Side-chain edits in a minibinder against transmembrane protein 53

The target, from transmembrane protein 53 of teleost fish: MMSRSAAAGGVSALKISKTITFYMNESAVAATPLQGAARPLLLLLPWLGCRPQALAKYCELYFRTGFDVLVVESEVSQFLWPRWGLEYGAKLVEVLRSDRFAQRPLLVHAFSIGGYTFTQLLIHVSRDPQRHQDLTNRIKRSHL

The starting binder, 71 residues long: MEMVLESENGVKIYFRREGDDIYLIIETPDGRKEIDLSNLKPKDIMEAHRELAKALKKYGIPNIILDLFPQ

Predicted starting complex, target first:
Amino acid sequence: MMSRSAAAGGVSALKISKTITFYMNESAVAATPLQGAARPLLLLLPWLGCRPQALAKYCELYFRTGFDVLVVESEVSQFLWPRWGLEYGAKLVEVLRSDRFAQRPLLVHAFSIGGYTFTQLLIHVSRDPQRHQDLTNRIKRSHL
Amino acid sequence: MEMVLESENGVKIYFRREGDDIYLIIETPDGRKEIDLSNLKPKDIMEAHRELAKALKKYGIPNIILDLFPQ
């Protein structure tokens, strides 16, 4: 039951959850059909209260650079209750391992409390590195 | 098996486990930082984020950008 909306300029959005939204530039996908599903993914973790206009600027920048964008919004509760932040990191890992995202080279750009969220992801991965080795390799090395 | 993030210019970031304890280690040309994350306290996780951001800003890892403030 995921809602979709078309943004101006041929950008589409897919809500993965309340706080996780995938944005793609459909014009770029049509221009490179053999590489469309394998386009690099930018994991964008913005600051608390980031407004849509600021988010759109970063999305546009990364679309022009050749990325699709996965936006992961943090909530203050995840900072105040670190166990909830760790669970959110675990959820994000499972999203990144899903069929839609698993094969994409990964770049991470995090701001402020979004960086805290990314750190919680790293802590989660570190508790079972063997299980998460593929994701760790995607973060360490990318052939962009 | 251990999680390690490395850059070509001398940053090495990894986690070290000793039983139930877990430590974040950040090694740069300027030195080594160790942060005890065993108890998941917000202050220690925030310190880890801050030290990661400082190391990555100065030395870089190609696929990770951490900004302490929005621009």
């Amino acid at each position: 039951m995921m809602s979709r909306s078309a943004a101006a300029g041929g950008v589409s959005a897919l809500k993965i959850s309340k706080t996780i939204t995938f944005y793609m530039n459909e014009s770029a996908v049509a221009a490179t059909p053999l590489q469309g599903a394998a386009r690099p993914l930018l994991l964008l973790l913005p600051w608390l209260g980031c407004r849509p206009q600021a988010l759109a600027k970063y999305c546009e920048l990364y679309f022009r650079t050749g990325f699709d964008v996965l936006v992961v919004e943090s909530e203050v509760s995840q900072f105040l209750w670190p166990r909830w932040g760790l669970e959110y990191g675990a959820k994000l890992v499972e999203v990144l391992r899903s069929d839609r995202f698993a094969q994409r080279p990964l770049l991470v750009h995090a701001f402020s409390i979004g960086g805290y969220t990314f750190t919680q992801l790293l802590i989660h991965v570190s508790r079972d590195p063997q299980r998460h080795q593929d994701l760790t390799n995607r973060i360490k090395r990318s052939h962009l | 098996m251990e999680m390690v993030l490395e850059s070509e210019n001398g940053v090495k970031i990894y986690f070290r486990r000793e039983g139930d304890d877990i430590y974040l280690i950040i090694e740069t040309p300027d030195g080594r930082k160790e942060i005890d994350l065993s108890n998941l306290k917000p202050k220690d996780i925030m310190e880890a984020h801050r030290e990661l951001a400082k190391a990555l800003k100065k030395y870089g890892i190609p696929n990770i950008i951490l900004d302490l403030f929005p621009q």

The site combines a strand edge with a neighboring helical surface. In the starting design, binder residues 63 to 67 form backbone hydrogen bonds with target V108, A110 and S112, adding a strand alongside the target's own. The binder's helix lays I45, M46 and H49 against target Y116, while M3 and F15, on its first two strands, meet target L122. Binder R17 reaches target R127, and the backbone of binder V4 bonds to target K140.

All structures and effects described here come from a predictive model, and binding has not been measured. Each variant is made from the incumbent, the most favorable design up to that point, and is compared with it.

The first variant combines H49Y and L68P and gives a predicted gain. In the binder's helix, tyrosine keeps the histidine's hydrogen bond to the backbone of target S112 and its contact with G115, while trading contact with Y116 for closer contact with S112. A larger ring may suit the space that a glycine leaves open. Loop position 68 only grazes target S112 as either leucine or proline. The contributions cannot be separated, and both edits enter the incumbent.

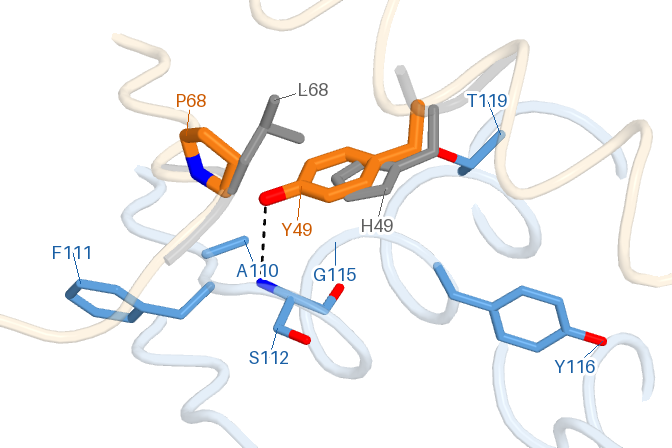
H49Y and L68P near target S112, G115 and Y116, with old side chains gray, new ones orange and target residues blue. Only one of the repeated predictions is pictured each time, with dashes for its possible hydrogen bonds; some don't hold up in repeat predictions, and the text doesn't count them.

With R17K and I61S, predicted affinity is lower. The arginine on the binder's second strand lies against target R127, close to a like charge, whereas the lysine hydrogen-bonds to that residue's backbone. Loop position 61 makes no consistent contact with the target in either form. Nothing here obviously accounts for the loss, and the incumbent stays.

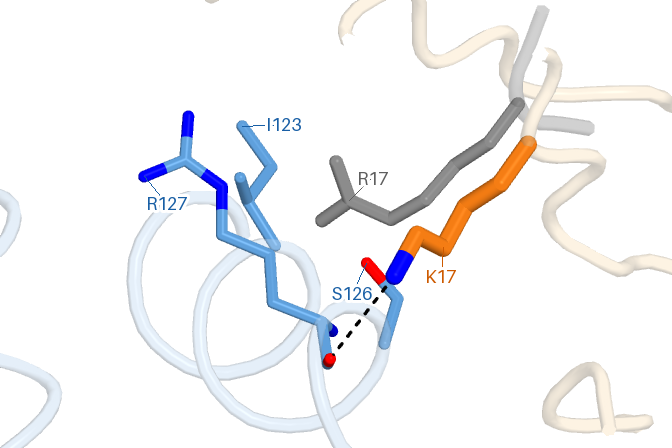
R17K beside target I123, S126 and R127.

V4P together with L37K brings a large predicted loss. The model cannot place this binder reliably, so there are no new contacts to read. In the incumbent, loop residue L37 rests on target I123, a nonpolar partner poorly suited to a charged lysine. V4 only skims target T136 and K140, but proline removes a backbone hydrogen-bond donor and could disrupt the first strand. Either edit might be responsible.

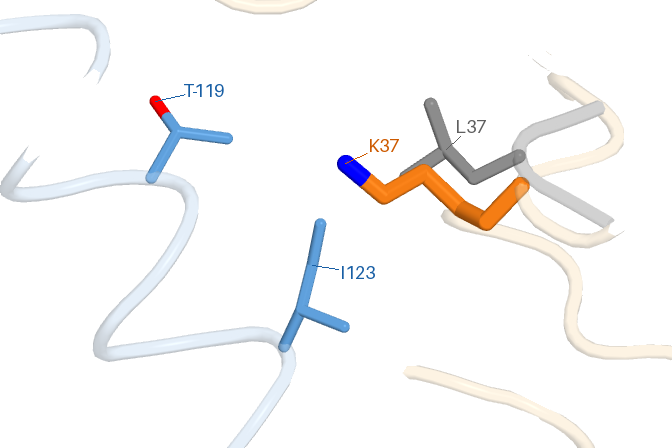
L37K near target T119 and I123, with the variant laid onto the earlier design's pose.

Pairing L37F with Q71Y also lowers predicted affinity sharply, again leaving the binding geometry uncertain. Phenylalanine is nonpolar like the leucine it replaces against target I123, so any fault at position 37 would more likely be one of size or shape. The terminal Q71, which only brushes target Y58 in the incumbent, changes too and cannot be cleared of blame.

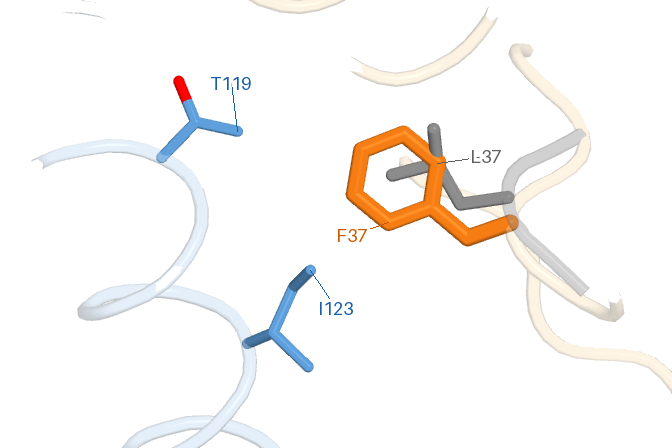
L37F beside target T119 and I123.

I61S on its own produces a predicted loss. Neither side chain holds on to the target, although binder R17 now bonds to the backbone of target R127 and binder N63 meets target S142. The isoleucine may support the binder's own fold just ahead of the pairing strand. This edit could therefore explain the earlier loss with R17K, without the lysine being harmful.

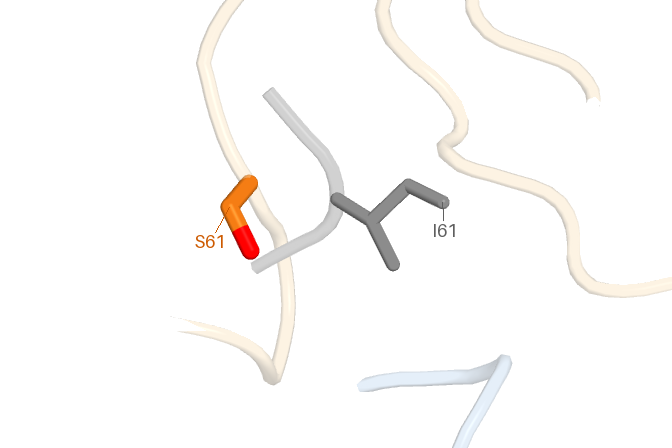
I61S, with no target residue close enough to be drawn.

For L66F, the result is lower predicted affinity. The leucine, in the pairing strand, lies at the fringe of target A110 and F118, and phenylalanine presses against both as well as G115. Farther off, binder L40 moves from target I123 to L86, and binder P42 loses target F79. The ring may be wedging the surfaces into a poorer fit, and added local contact evidently does not guarantee a predicted gain.

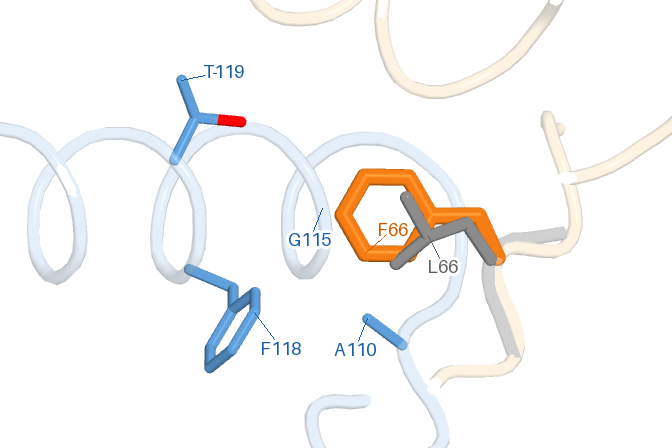
L66F among target A110, G115, F118 and T119.

The single edit F15M leads to a predicted loss. From the binder's second strand, phenylalanine spans target L122, I123 and S126. Methionine keeps the latter two but lets go of L122, which suggests that a broad, rigid ring covers this helix face better than a thin, flexible chain.

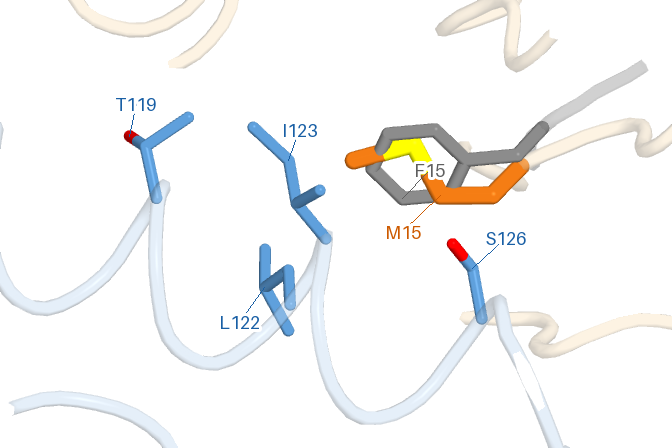
F15M against target L122, I123 and S126.

With E6L, predicted affinity is much higher. Position 6, on the first strand, has no lasting contact with the target before or after, and the interface changes appear elsewhere. Binder M1 and M3 reach target P129, R17 exchanges its close approach to the like charge of target R127 for a hydrogen bond to its backbone, and F15 loses target I123. Leucine favors strands more than glutamate does and may settle this part of the binder, though the contacts do not establish that. E6L is carried forward.

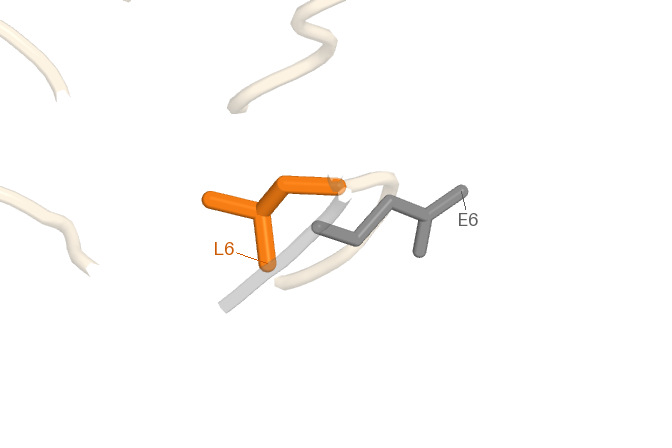
E6L, with no target residue near enough to be drawn.

A variant carrying F15A and D20Y shows a large predicted loss. Alanine gives up target L122 and scarcely reaches S126, and binder M3 loses both of those residues too. At loop position 20, tyrosine drops the aspartate's glancing contact with target R127. Given the methionine result, removal of the ring is a plausible cause, although the lost negative charge may also count.

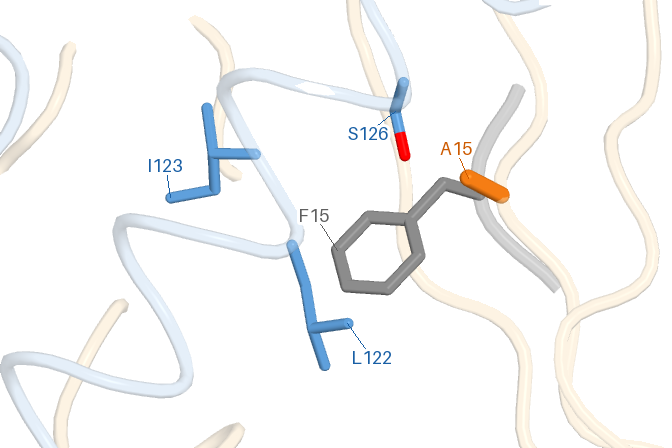
F15A facing target L122, I123 and S126.

M1L and L52F together leave predicted affinity far lower. The shorter leucine at the N-terminus nearly loses target P129. In the binder's helix, L52 sits just at the edge of target T119 and L122, while phenylalanine bears directly on L122, and binder M3 no longer does. The ring may displace a useful neighbor, but its effect is not separable from that of M1L.

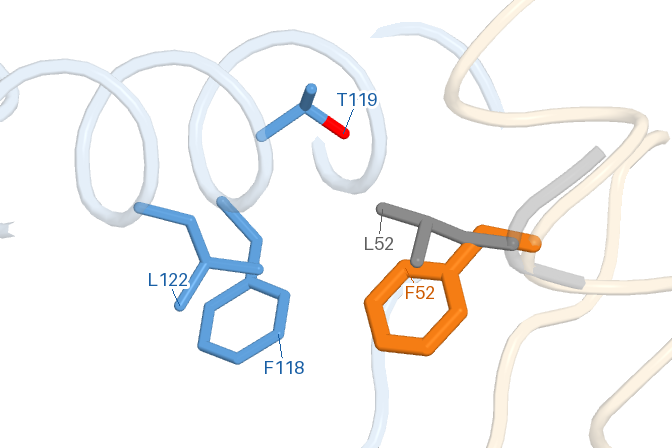
L52F near target F118, T119 and L122.

The combination of D67H and F69E yields a predicted gain. In the pairing strand, histidine preserves what aspartate does: a hydrogen bond to target H109, backbone bonds to A110 and S112, and contact with F111. Its ring may be a better neighbor for those aromatic side chains. Glutamate at loop position 69 just grazes target S112 and replaces a phenylalanine with no regular target partner. The contacts do not show which edit helps, and both join the incumbent.

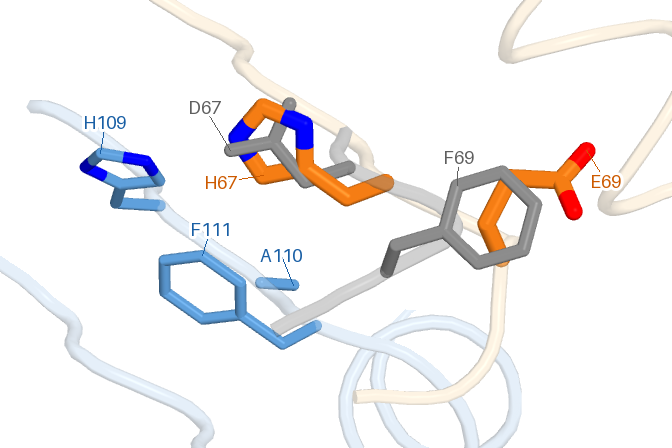
D67H and F69E, with target H109, A110 and F111.

Introducing I61Y and I64K lowers predicted affinity. At the start of the pairing strand, I64 nestles among target V108, F118 and I139, whereas lysine retains only a marginal contact with V108. The backbone bonds from binder N63 to target V108 and from binder V4 to target K140 also disappear. A charge probably fits this nonpolar pocket badly, but Y61, which loses a faint contact with target R141, alters a position already shown to be sensitive.

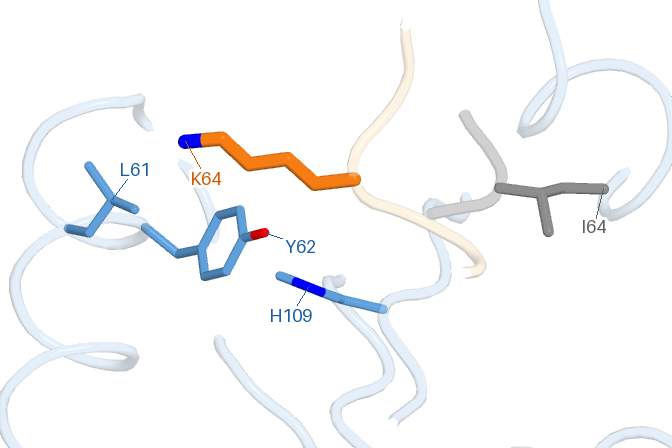
I64K near target L61, Y62 and H109, with the old binder laid onto the new pose.

L66M with Q71R is a predicted loss. Methionine meets target G115 in place of the leucine's light contacts with A110 and F118. At the C-terminus, glutamine lies against target W47 and F111, and arginine keeps only F111. Binder L40 and I45 also lose target I123 and T119, respectively. As with phenylalanine, a side chain at 66 that reaches G115 may unsettle neighboring contacts, though Q71R could contribute.

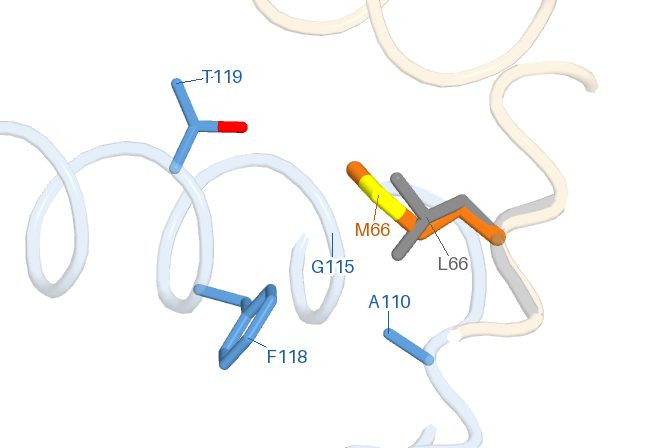
L66M among target A110, G115, F118 and T119.

After N63Q and Q71M, predicted affinity is essentially unchanged. Glutamine at 63 keeps the backbone pairing with target V108 but leaves L107, and it leans on R141 where asparagine bonds to that residue's backbone. Methionine at 71 gives up target W47 and F111, and binder V4 loses its bond to target K140. These peripheral contacts appear dispensable, unless the edits offset each other. Neither is kept.

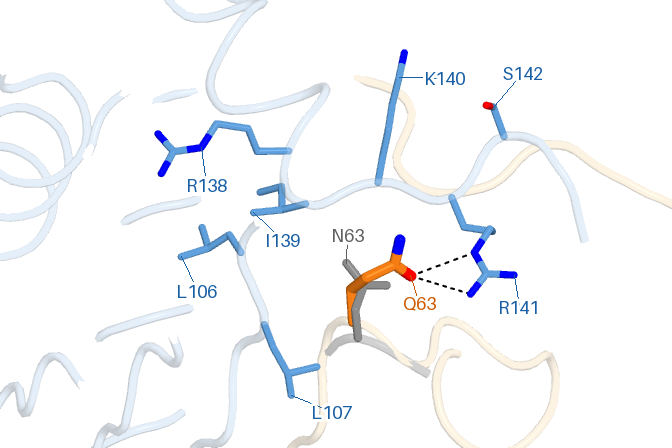
N63Q near target L107, I139, K140 and R141.

A48N and H67R cause a large predicted loss, and the model finds no dependable arrangement for the complex. In the incumbent, helix residue A48 sits just within reach of target T119, where a larger polar group might be crowded. Position 67 accommodates aspartate or histidine beside target H109 and F111, and arginine may be too long to do the same. Both explanations are tentative.

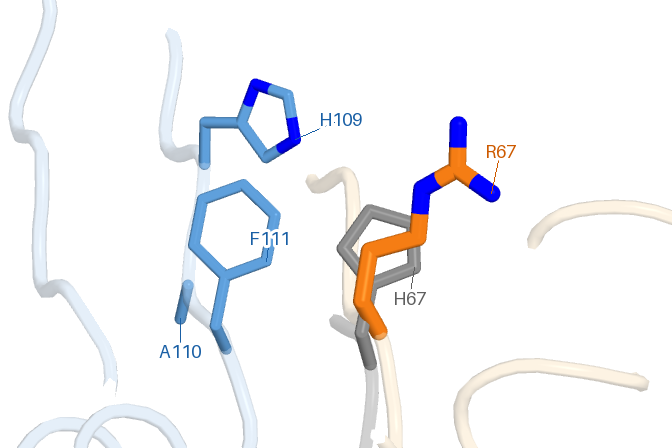
H67R beside target H109, A110 and F111.

When R17P is combined with I22K, predicted affinity falls. Proline loses the arginine's hydrogen bond and side-chain contact with target R127, leaving only a slight touch on S126, and it is a poor fit for a strand. Lysine on the third strand still lies against target R127, as isoleucine does, but brings a positive charge to it. Either change could weaken this edge of the modelled interface.

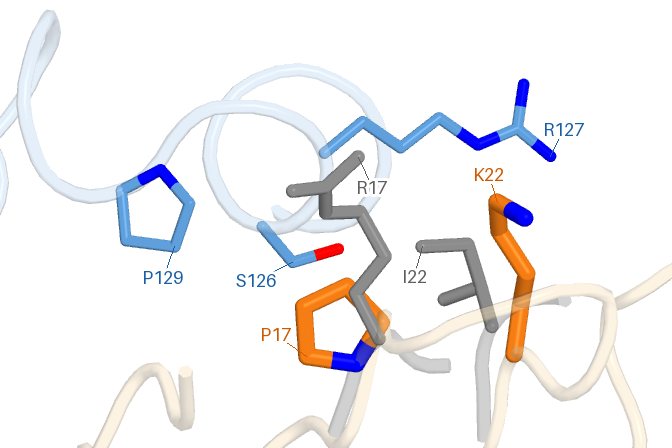
R17P and I22K near target S126, R127 and P129.

The pair I22A and Y49R gives a much lower predicted affinity. Alanine is too short to reach target R127, and binder R17 again sits close to that like charge. Arginine at 49 stays against target G115 and Y116 but loses both the hydrogen bond and the close contact with S112. Histidine and tyrosine each make that bond, suggesting that a ring bearing a polar group suits the position, though I22A may share the cost.

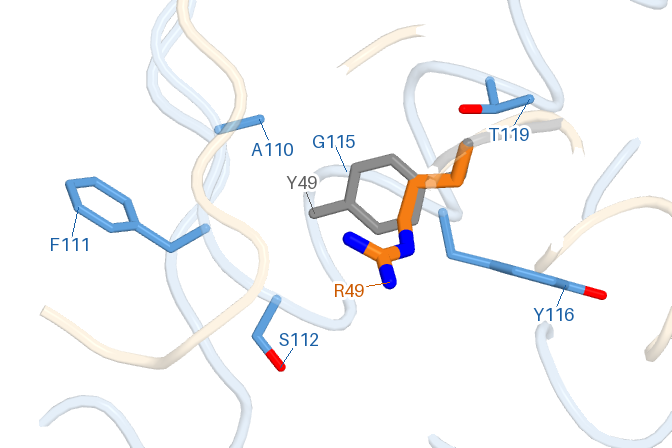
Y49R near target S112, G115 and Y116.

V4I with L40F makes no appreciable difference to predicted affinity. Isoleucine keeps the bond to target K140, as expected for a backbone interaction. At loop position 40, phenylalanine extends the leucine's contact with target I123 to L86 and R127. There seems to be room for a ring here but no clear reward, and the incumbent remains.

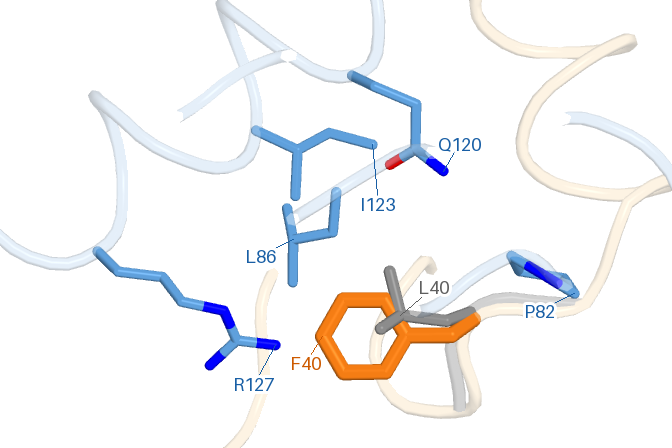
L40F among target L86, I123 and R127.

With L37I and I65H, predicted affinity again holds about level. Isoleucine at 37 still rests on target I123, consistent with a preference for a medium-sized aliphatic residue. Histidine at 65 preserves the backbone bonds to target V108 and A110 and the contact with H109, suggesting that this position contributes largely through its main chain. These edits are not adopted.

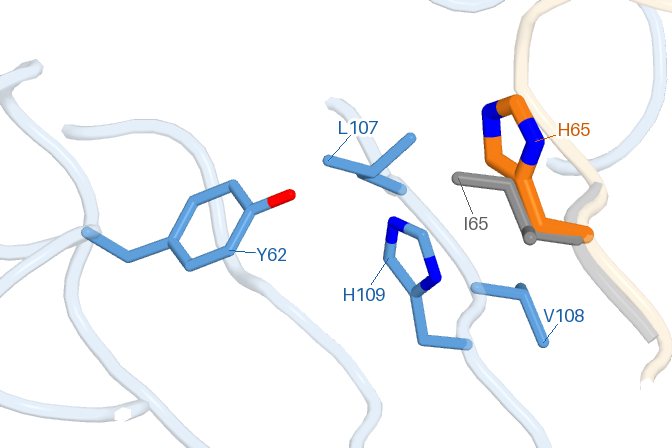
I65H near target Y62, L107, V108 and H109.

The best design overall carries E6L, H49Y, D67H, L68P and F69E. Its interface is modelled with confidence, and its predicted affinity is far higher than that of the start.

The final sequence: MEMVLLSENGVKIYFRREGDDIYLIIETPDGRKEIDLSNLKPKDIMEAYRELAKALKKYGIPNIILHPEPQ

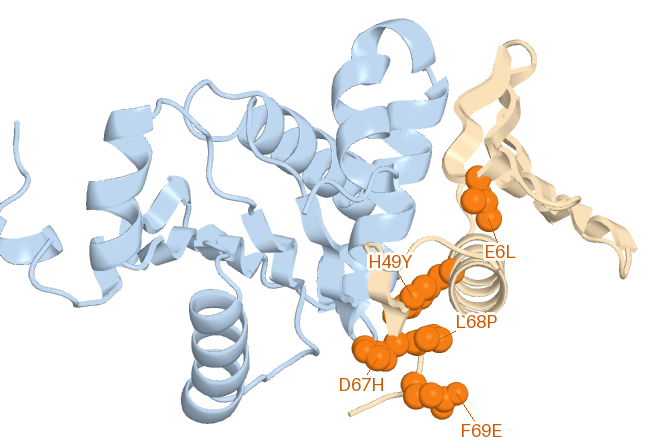
The final complex, with the target pale blue, the binder pale orange and side chains that differ from the start shown as orange spheres.

The predictions favor a binder that pairs its backbone with target V108, A110 and S112 and covers the adjacent helix with closely fitted side chains. Along the pairing strand, they favor isoleucine at binder position 64 for the pocket of target V108, F118 and I139, leucine at 66, and histidine at 67 beside target H109 and F111, accompanied by P68 and E69. Positions 63, 65 and 71 appear more permissive. At binder position 49, they favor a ring that can bond to the backbone of target S112, with tyrosine the choice that is retained.

On the target's helix, the modelled interface relies on binder F15 and M3 over L122, a medium-sized aliphatic residue at 37 against I123, I45 along Y116 to I123, and R17 and I22 at R127. Away from direct contact, leucine at 6 and isoleucine at 61 are each supported by a single-edit variant. The clearest things to avoid are losing the ring at 15 and adding one at 66. Less certainly, because the evidence comes from paired edits, the predictions disfavor proline at 4 or 17, positive charge at 22, 37, 49, 64 or 67, and extra bulk at 37, 48 or 52.